Pairing a minibinder with a strand of purine nucleoside phosphorylase

The edge of a β-strand poses a double chemical problem. Its backbone amides and carbonyls need hydrogen-bond partners in the proper register, while the side chains around it need a complementary surface. Here the strand belonged to a purine nucleoside phosphorylase from Alphaproteobacteria, possibly a single domain of it, and the partner was an 81-residue minibinder. All structures, and all judgments of whether a mutation strengthened, weakened or preserved binding, were computed rather than measured.

Target sequence: MITKKKGVLLGILTADCAPMIIIGEKYVGIIHIGWKGLLDGIIENTIIELRKKSERVDNLICLVGPHLQGKSFIIQKDFEKMLIKKNKKKYVIKIKEKKFFNFSKLILHSLKSMGIKKYEISKIDTYSNPELFFSYRYSKYYDGCDCGRQISVVGII

Starting binder sequence: GRSSGKVTMQLSAVTSDRVVAFHALKIYDPSDEFVRRLKRAILAVARRSDDPGDALSRLAKAAAGATSSEELLRAILDLAR

Predicted complex (target, then binder):
């Protein structure tokens, strides 16, 4: 979602997915980054659309909020095999007997590959902070948890 | 510090007098109606502020004190007065 209209507040709801706010000279945007969308190029496509609207990449500011960090993004063999097939093997982390997806690092590399110079990426993990955040993965682990959301917003005033 | 059940808002130094932005306000009512009311209240606070950084700080403080979605909305609406 992107807009140049004043008085419009864009918002997204998350519980583990990465919320990204984008601030340009004329436009603001917000996107909901899940692992599937990330692999399908949601970051790249959004930046391309902003460039088509005459935003300069050098002036874009990208702010990524709390999300499921790599230390909590446990994956199984079928997910790992999918990552390898997509040439994303470098984002598989092995710690002891477990494998993880480095979700944050792929977000970072996607921003850098598009030439984004001004970014901040939260290191706050939603799964390991259940007192502060709703986490879909956490609620699935502890049956019966009500899965609320975080809201992230951006607007021109 | 940051207490349990509270909103964690990431305030960005890049917010300006023309843009309000924050991450990760915890909400217990994700309904479209509540979200629409909440966004309207947030925008009203932002428009009435002399300093966008002050507006974001006040929003974070109101959210940290709230223990329900309705309490949160009421607290933010009170800031918009």
């Amino acid at each position: 979602m992107i807009t140049k209209k004043k008085g419009v507040l864009l918002g997204i709801l998350t519980a583990d997915c990465a919320p990204m706010i984008i601030i340009g000279e004329k436009y603001v945007g917000i996107i909901h980054i899940g692992w599937k969308g990330l692999l399908d190029g949601i970051i790249e496509n959004t930046i391309i659309e902003l460039r088509k609207k005459s935003e300069r990449v050098d002036n874009l500011i990208c702010l990524v909020g709390p999300h499921l960090q790599g230390k909590s993004f446990i994956i199984q063999k079928d997910f790992e095999k999918m990552l390898i097939k997509k040439n994303k093997k470098k984002y598989v982390i092995k710690i002891k007997e477990k494998k993880f997806f480095n979700f944050s690092k792929l977000i970072l590399h996607s921003l850098k590959s598009m030439g984004i110079k001004k970014y901040e990426i939260s290191k706050i993990d939603t799964y390991s902070n259940p007192e502060l955040f709703f986490s879909y993965r956490y609620s699935k682990y502890y049956d019966g948890c009500d899965c609320g959301r975080q809201i992230s917003v951006v607007g021109i005033i | 510090g940051r207490s349990s059940g509270k909103v964690t808002m990431q305030l960005s130094a890049v917010t300006s007098d023309r843009v309000v932005a924050f991450h990760a306000l915890k909400i217990y009512d994700p309904s479209d109606e509540f979200v629409r009311r909440l966004k309207r209240a947030i925008l009203a606070v932002a428009r009435r502020s002399d300093d966008p950084g002050d507006a974001l700080s006040r929003l974070a403080k109101a959210a940290a004190g709230a223990t329900s979605s309705e309490e949160l909305l009421r607290a933010i609406l009170d800031l918009a007065r």

In the starting model, the binder's second strand paired with target residues R149 to G155, flanked by the binder's first strand and first helix. Each variant was made from the best design so far, called the reference. Mutations always refer to the binder.

The first variant was Q10K/F22W/K26E. On the first strand, Q10 had touched target P66 and S122; on the second, F22 had paired with target V153 and K26 had met target E131 to F134. Judged against the reference, the variant showed greatly diminished predicted binding. No reliable bound arrangement emerged, so contacts could not identify the cause, and the starting design was kept.

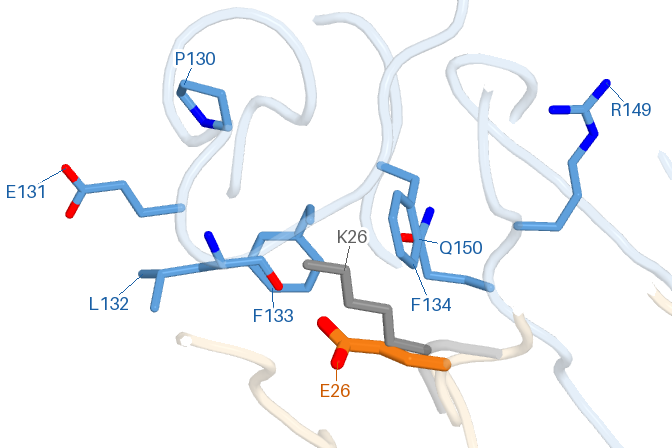
K26E is shown near target E131 to F134, with the old side chain gray, the new one orange and target residues blue. Here and below, any dashes link polar atoms that lie close in one sampled model; some don't hold up in repeat predictions, and the text doesn't count them.

In S3K/V20L, loop residue S3 had grazed target L132, and strand residue V20 had rested against target G155 and I157. The computed verdict was beneficial, and this became the reference. Binder L20 kept the backbone bond to G155 and the packing against I157, K3 found no lasting partner, and binder P30 gained contact with target R149. These small shifts did not clearly explain the gain.

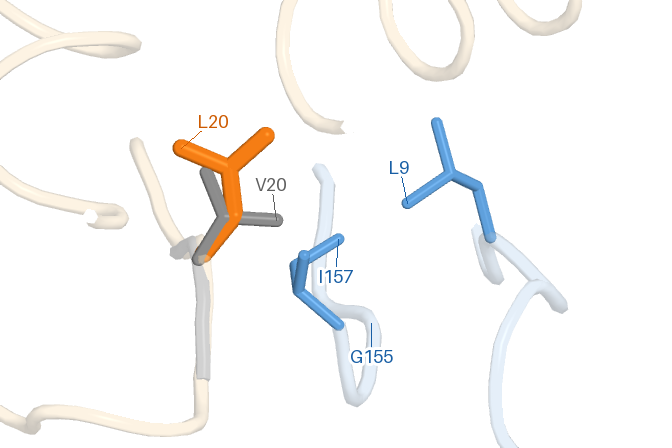
V20L is shown with target L9, G155 and I157.

K26R/D51S changed the lysine that bonded to the target E131 backbone and lay against L132, F133 and F134, plus a loop aspartate outside the interface. The predicted interaction was essentially unaffected, and the reference stayed. Arginine reproduced lysine's contacts, probably because both offer a long chain with a hydrogen-bond donor at its tip.

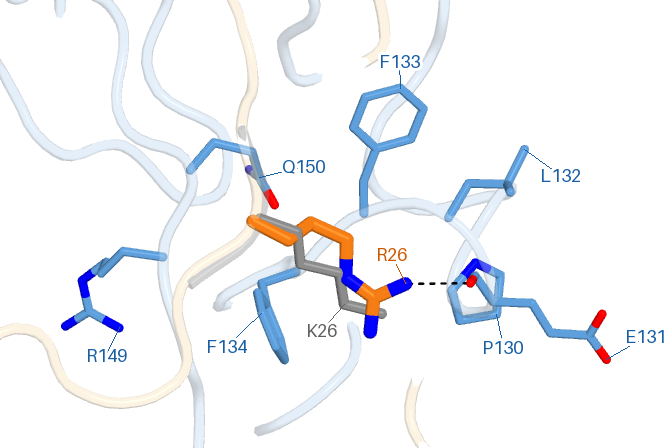
K26R is shown beside target E131, L132, F133 and F134.

F22Q/L25I/I27L altered the second strand, where F22 had covered target V153, L25 target I151, and I27 target R149 and I151. Predicted binding diminished, and the variant was dropped. Backbone pairing survived, but Q22 no longer packed against V153, nor L27 against R149. This suggested that pairing needed support from side-chain packing, although no single mutation could be blamed.

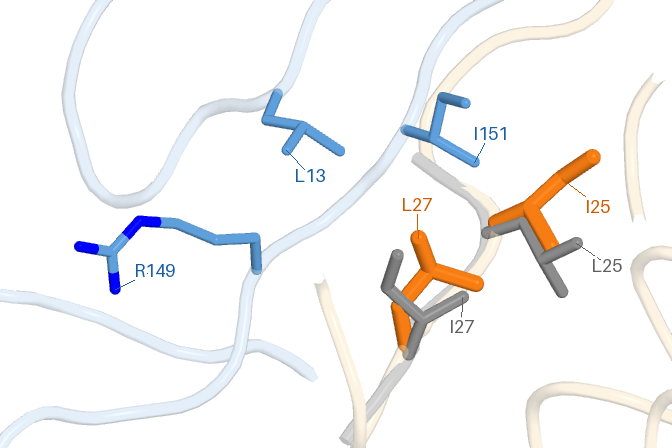
I27L and L25I are shown with target L13, R149 and I151.

H23N/R47F replaced a strand histidine nestled among target P19, I21, L63 to G65 and S152, and a helix arginine that skimmed target G7. The pair was computed to be inconsequential and was not retained. N23 packed less extensively but still hydrogen-bonded to L63 and S152, while F47 met target G7 and I157. Either the polar bonds sufficed or the new packing offset a loss.

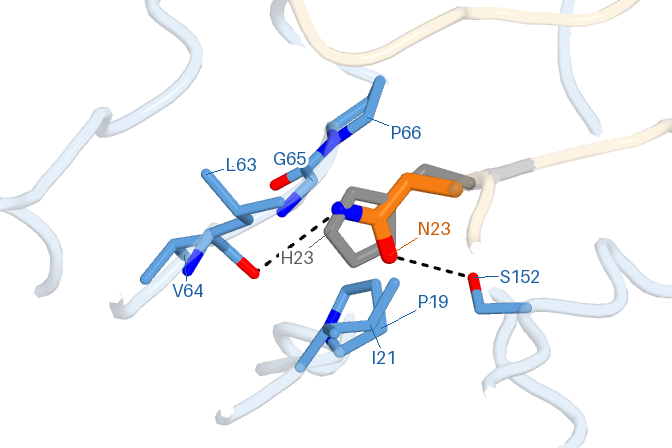
H23N is shown among target P19, I21, L63, G65 and S152.

In V14N/I27S/L43A, loop V14 had touched target L63, strand I27 target R149 and I151, and helix L43 target G7 and L9. The modelled interaction suffered greatly, so the reference stood. Of that packing, only the contact of position 43 with L9 remained, although S27 kept its backbone bond. Removing nonpolar surface in three places was the likely cost.

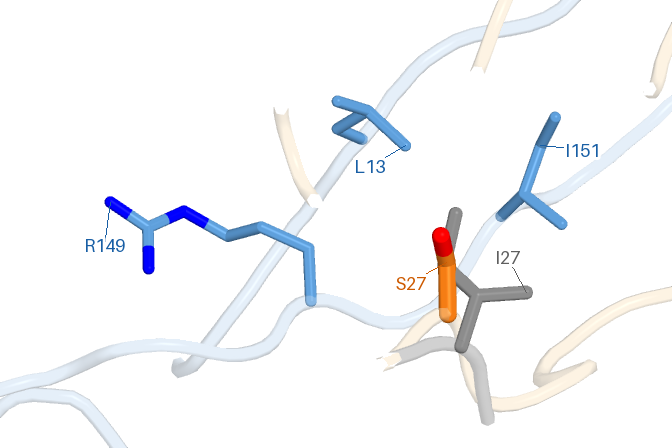
I27S is shown with target L13, R149 and I151.

K3R/K26R/P30T changed the unengaged K3, the K26 beside target E131 to F134, and the loop proline against target R149. Relative to the reference, predicted binding was about the same, and nothing was carried forward. R3 reached target F134 and T30 added target L13, while R26 lost F133. New contacts evidently did not guarantee a better prediction.

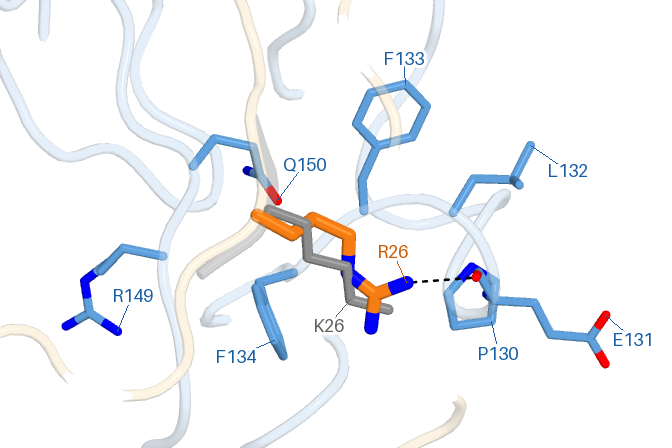
K26R is shown near target P130 to F134, R149 and Q150.

In R2I/A21E/A24D, loop R2 had lacked a stable partner, while on the strand A21 had faced target I21 and V154, and A24 target P66, F133 and Q150. The computed verdict was strongly detrimental, and the variant was discarded. The binder could not be placed with confidence. A plausible cause was the cost of stripping water from carboxylates where methyl groups had fitted.

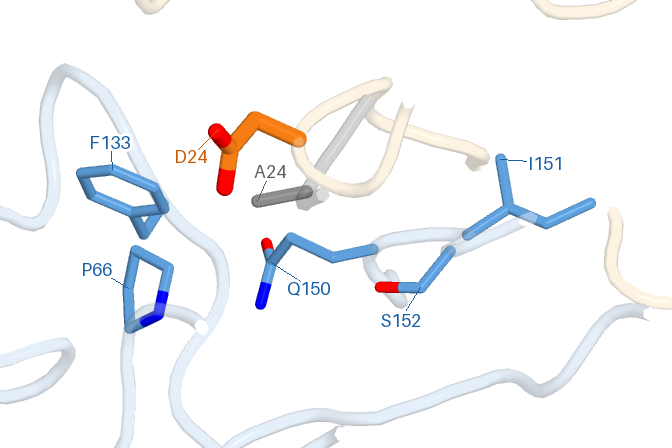
A24D is shown with target P66, F133 and Q150 to S152.

A24G/P30D removed that same methyl group at position 24 and replaced the proline next to target R149. The predicted interaction was little affected, leaving the reference in place. G24 made only marginal contact, while D30 formed a salt bridge with R149. Glycine may have been tolerable in itself, or the charge pair may have compensated for it.

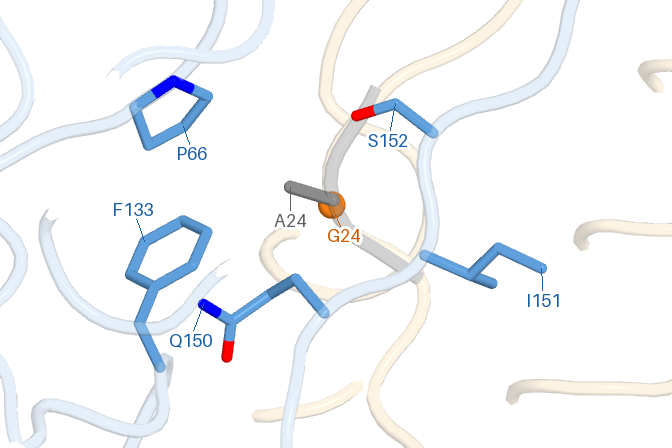
A24G is shown with target P66, F133 and Q150 to S152.

P30T/K39L/R47E changed the proline against target R149 and two helix residues, K39 against target L9 and R47 just brushing target G7. It conferred improved predicted binding and became the reference. T30 touched target L13, G148 and R149, L39 lay against target V153, and E47 had no persistent contact. Since P30T had appeared in a neutral variant, leucine's fit to a nonpolar surface was an attractive explanation, but it was never isolated.

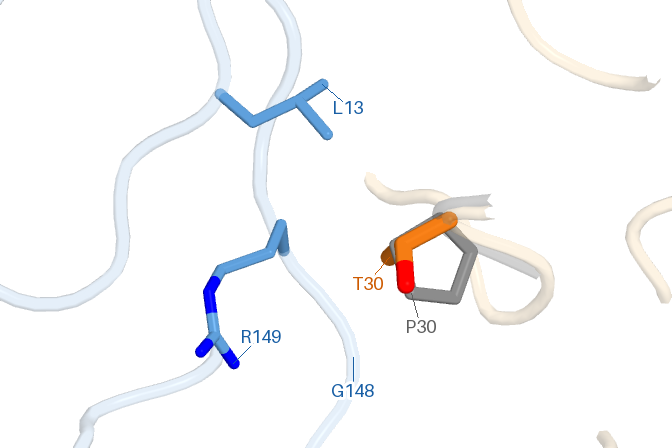
P30T is shown with target L13, G148 and R149.

In S4R/T8S/K26Q, loop S4 had been free, first-strand T8 had bonded to the target L132 backbone, and K26 to that of target E131. The computed effect was inconsequential, and the reference stayed. S8 lost its bond, but R4 bonded to target P130 and F133, and Q26 to target L132 and Q150. This target loop seemed to accept alternative polar partners.

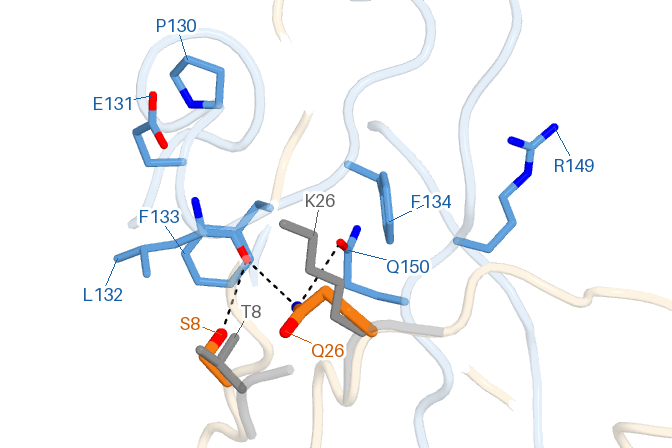
K26Q and T8S are shown with target E131 to F134 and Q150.

S4R/T8S/T15V again changed the threonine bonded to target L132, now with two loop residues that had no regular partners. The modelled interaction was practically unaffected, and the variant was set aside. This time S8 kept the bond, as its hydroxyl would allow, while R4 and V15 stayed unengaged. The earlier R4 contacts therefore looked unreliable.

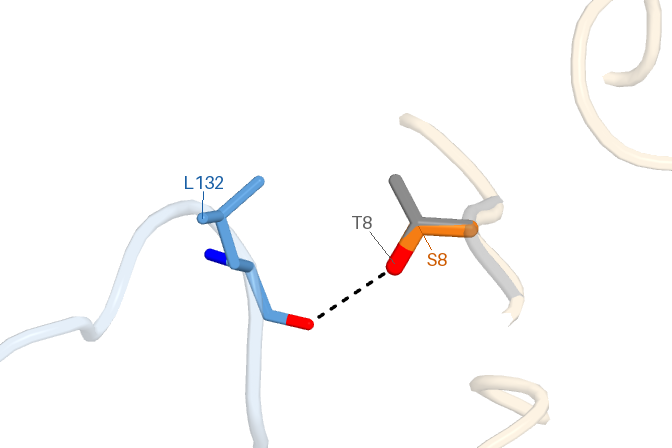
T8S is shown beside target L132.

In A13P/T15V/K26Q, loop A13 had grazed target E120, T15 had been free, and K26 had lain along target E131 to F134. Judged against the reference, which was kept, predicted binding hardly changed. Q26 again bonded to target L132 and Q150, suggesting that positive charge was dispensable there. V15 reached target I23 and I61, but binder T8, Q10 and V14 lost contacts.

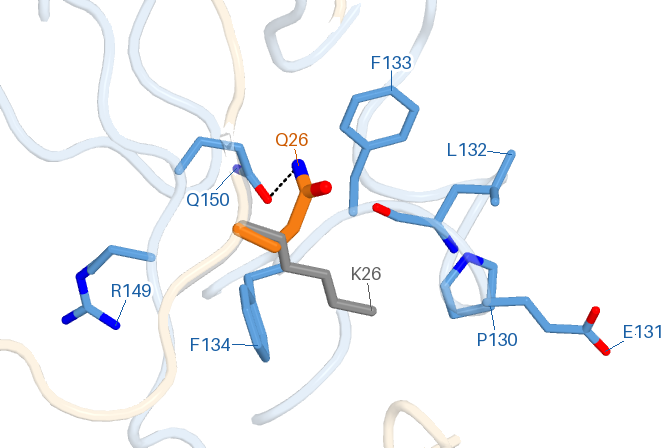
K26Q is shown with target L132, F133, F134 and Q150.

A24N/I42L enlarged the alanine enclosed by target P66, F133 and Q150 and reshaped a helix residue resting on target L9. The computed verdict was detrimental, and neither was kept. N24 retained alanine's contacts, but L42 scarcely reached L9, and binder L20 and K26 each lost an interaction. Crowding at position 24 or looser helix packing could have been responsible.

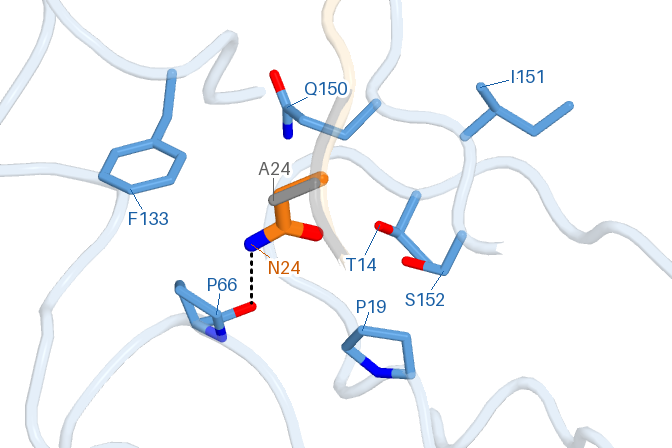
A24N is shown among target P19, P66, F133, Q150 and S152.

S4R/L11E/S12Q changed three loop residues, of which only S12 had even brushed the target, at L63 and E120. The predicted interaction was about unchanged, so the reference remained. E11 gained a hydrogen bond to target S122, while R4 and Q12 made no sustained contact. A peripheral bond, competing with water, may have been worth little.

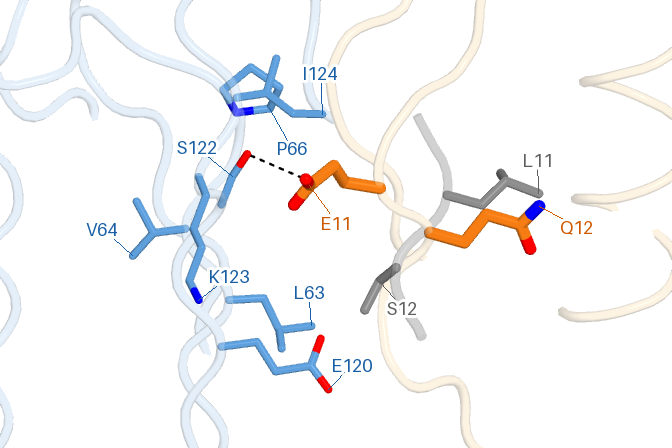
L11E and S12Q are shown near target L63, E120 and S122.

In R18F/A24V/L43F, loop R18 had bonded to the backbone of target G24, E25 and I157, A24 had sat by target P66, F133 and Q150, and L43 by target G7 and L9. Predicted binding diminished, and the variant was dropped. F43 added contact with I157, but F18 lost the G24 and E25 bonds, and V24 a backbone bond to target S152. Phenylalanine's lack of side-chain donors and valine's bulk were both plausible causes.

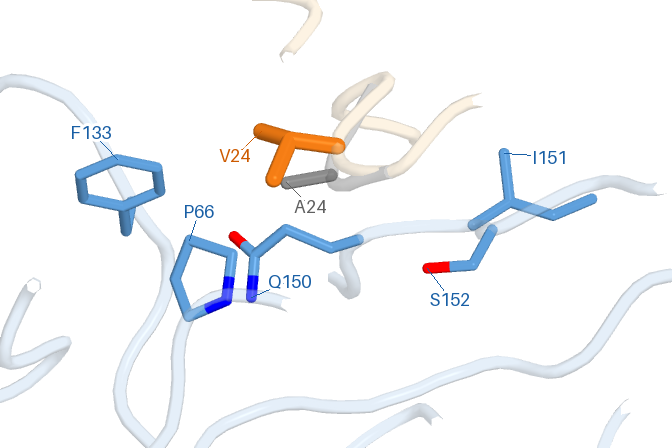
A24V is shown with target P66, F133, Q150 and S152.

L25G/I27R replaced two strand residues that had packed against target I151 and paired with the backbone of I151 and R149. The computed verdict was severely detrimental, and the reference stood. Both positions lost their pairing and kept only glancing contacts. Flexible glycine and charged arginine probably could neither cover I151 nor hold this end of the strand in place.

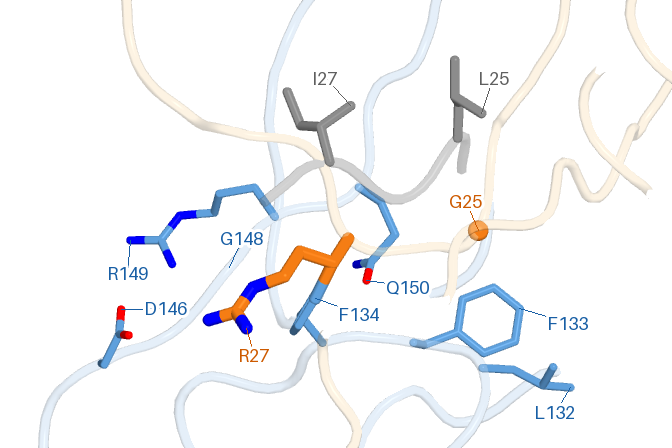
I27R and L25G are shown with target L132 to F134 and G148 to Q150.

In L20Y/F22Q/L43I, L20 had touched target I157, F22 target V153, and L43 target G7 and L9. The modelled interaction suffered greatly, and the variant was discarded. Y20 reached V153 and I43 kept leucine's partners, but Q22 again retained only its backbone pairing. Both variants containing F22Q had now lost ground, which implicated that mutation without isolating it.

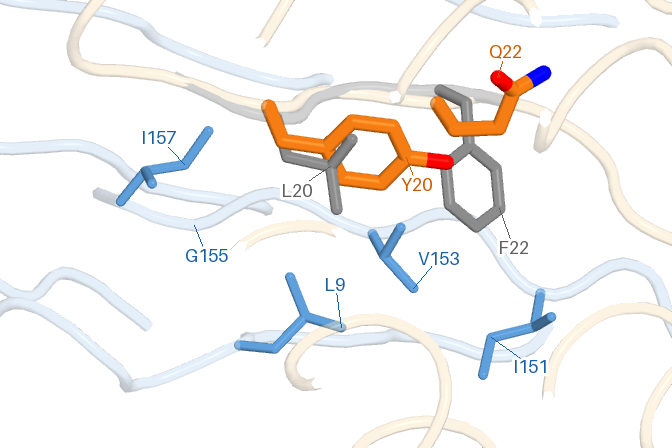
L20Y and F22Q are shown with target V153, G155 and I157.

The best design overall carried S3K/V20L/P30T/K39L/R47E. Its predicted binding was far better than that of the start, and its interface was modelled with confidence.

Final binder sequence: GRKSGKVTMQLSAVTSDRVLAFHALKIYDTSDEFVRRLLRAILAVAERSDDPGDALSRLAKAAAGATSSEELLRAILDLAR

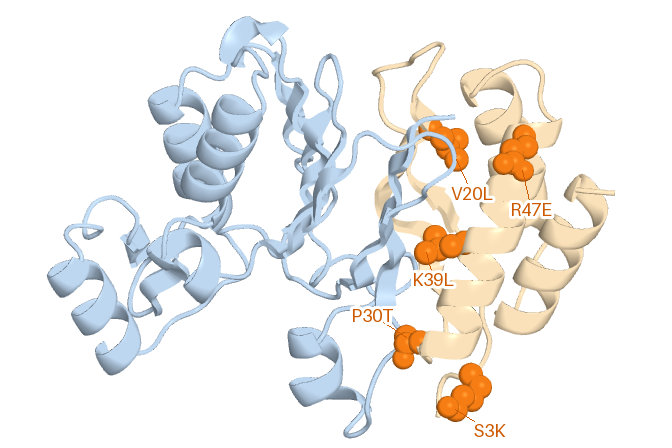
The whole final complex is shown with the target pale blue, the binder pale orange and side chains that differ from the start as orange spheres.

The predictions favored a binder strand paired with target R149 to G155 and supported by nonpolar side chains: binder L20 against target I157, F22 against V153, and L25 and I27 against I151. In the best design, binder L39, I42 and L43 extended that cover over target V153, L9 and G7, and binder T30 met target L13. Small residues were preferred at binder position 24, and probably at 21. Hydrogen-bonding side chains suited binder positions 18, 23 and 26, with asparagine tolerated at 23 and arginine or glutamine at 26 in the combinations tried.

The predictions disfavored variants that put polar residues at binder positions 22 or 27, glycine at 25, acids at 21 and 24, or anything larger than alanine at 24. Extra contacts from the loops near the binder's N terminus brought no clear gain. Because mutations always came in groups, these preferences remained inferences, but together they pointed to keeping the backbone paired and the nonpolar surface around it covered.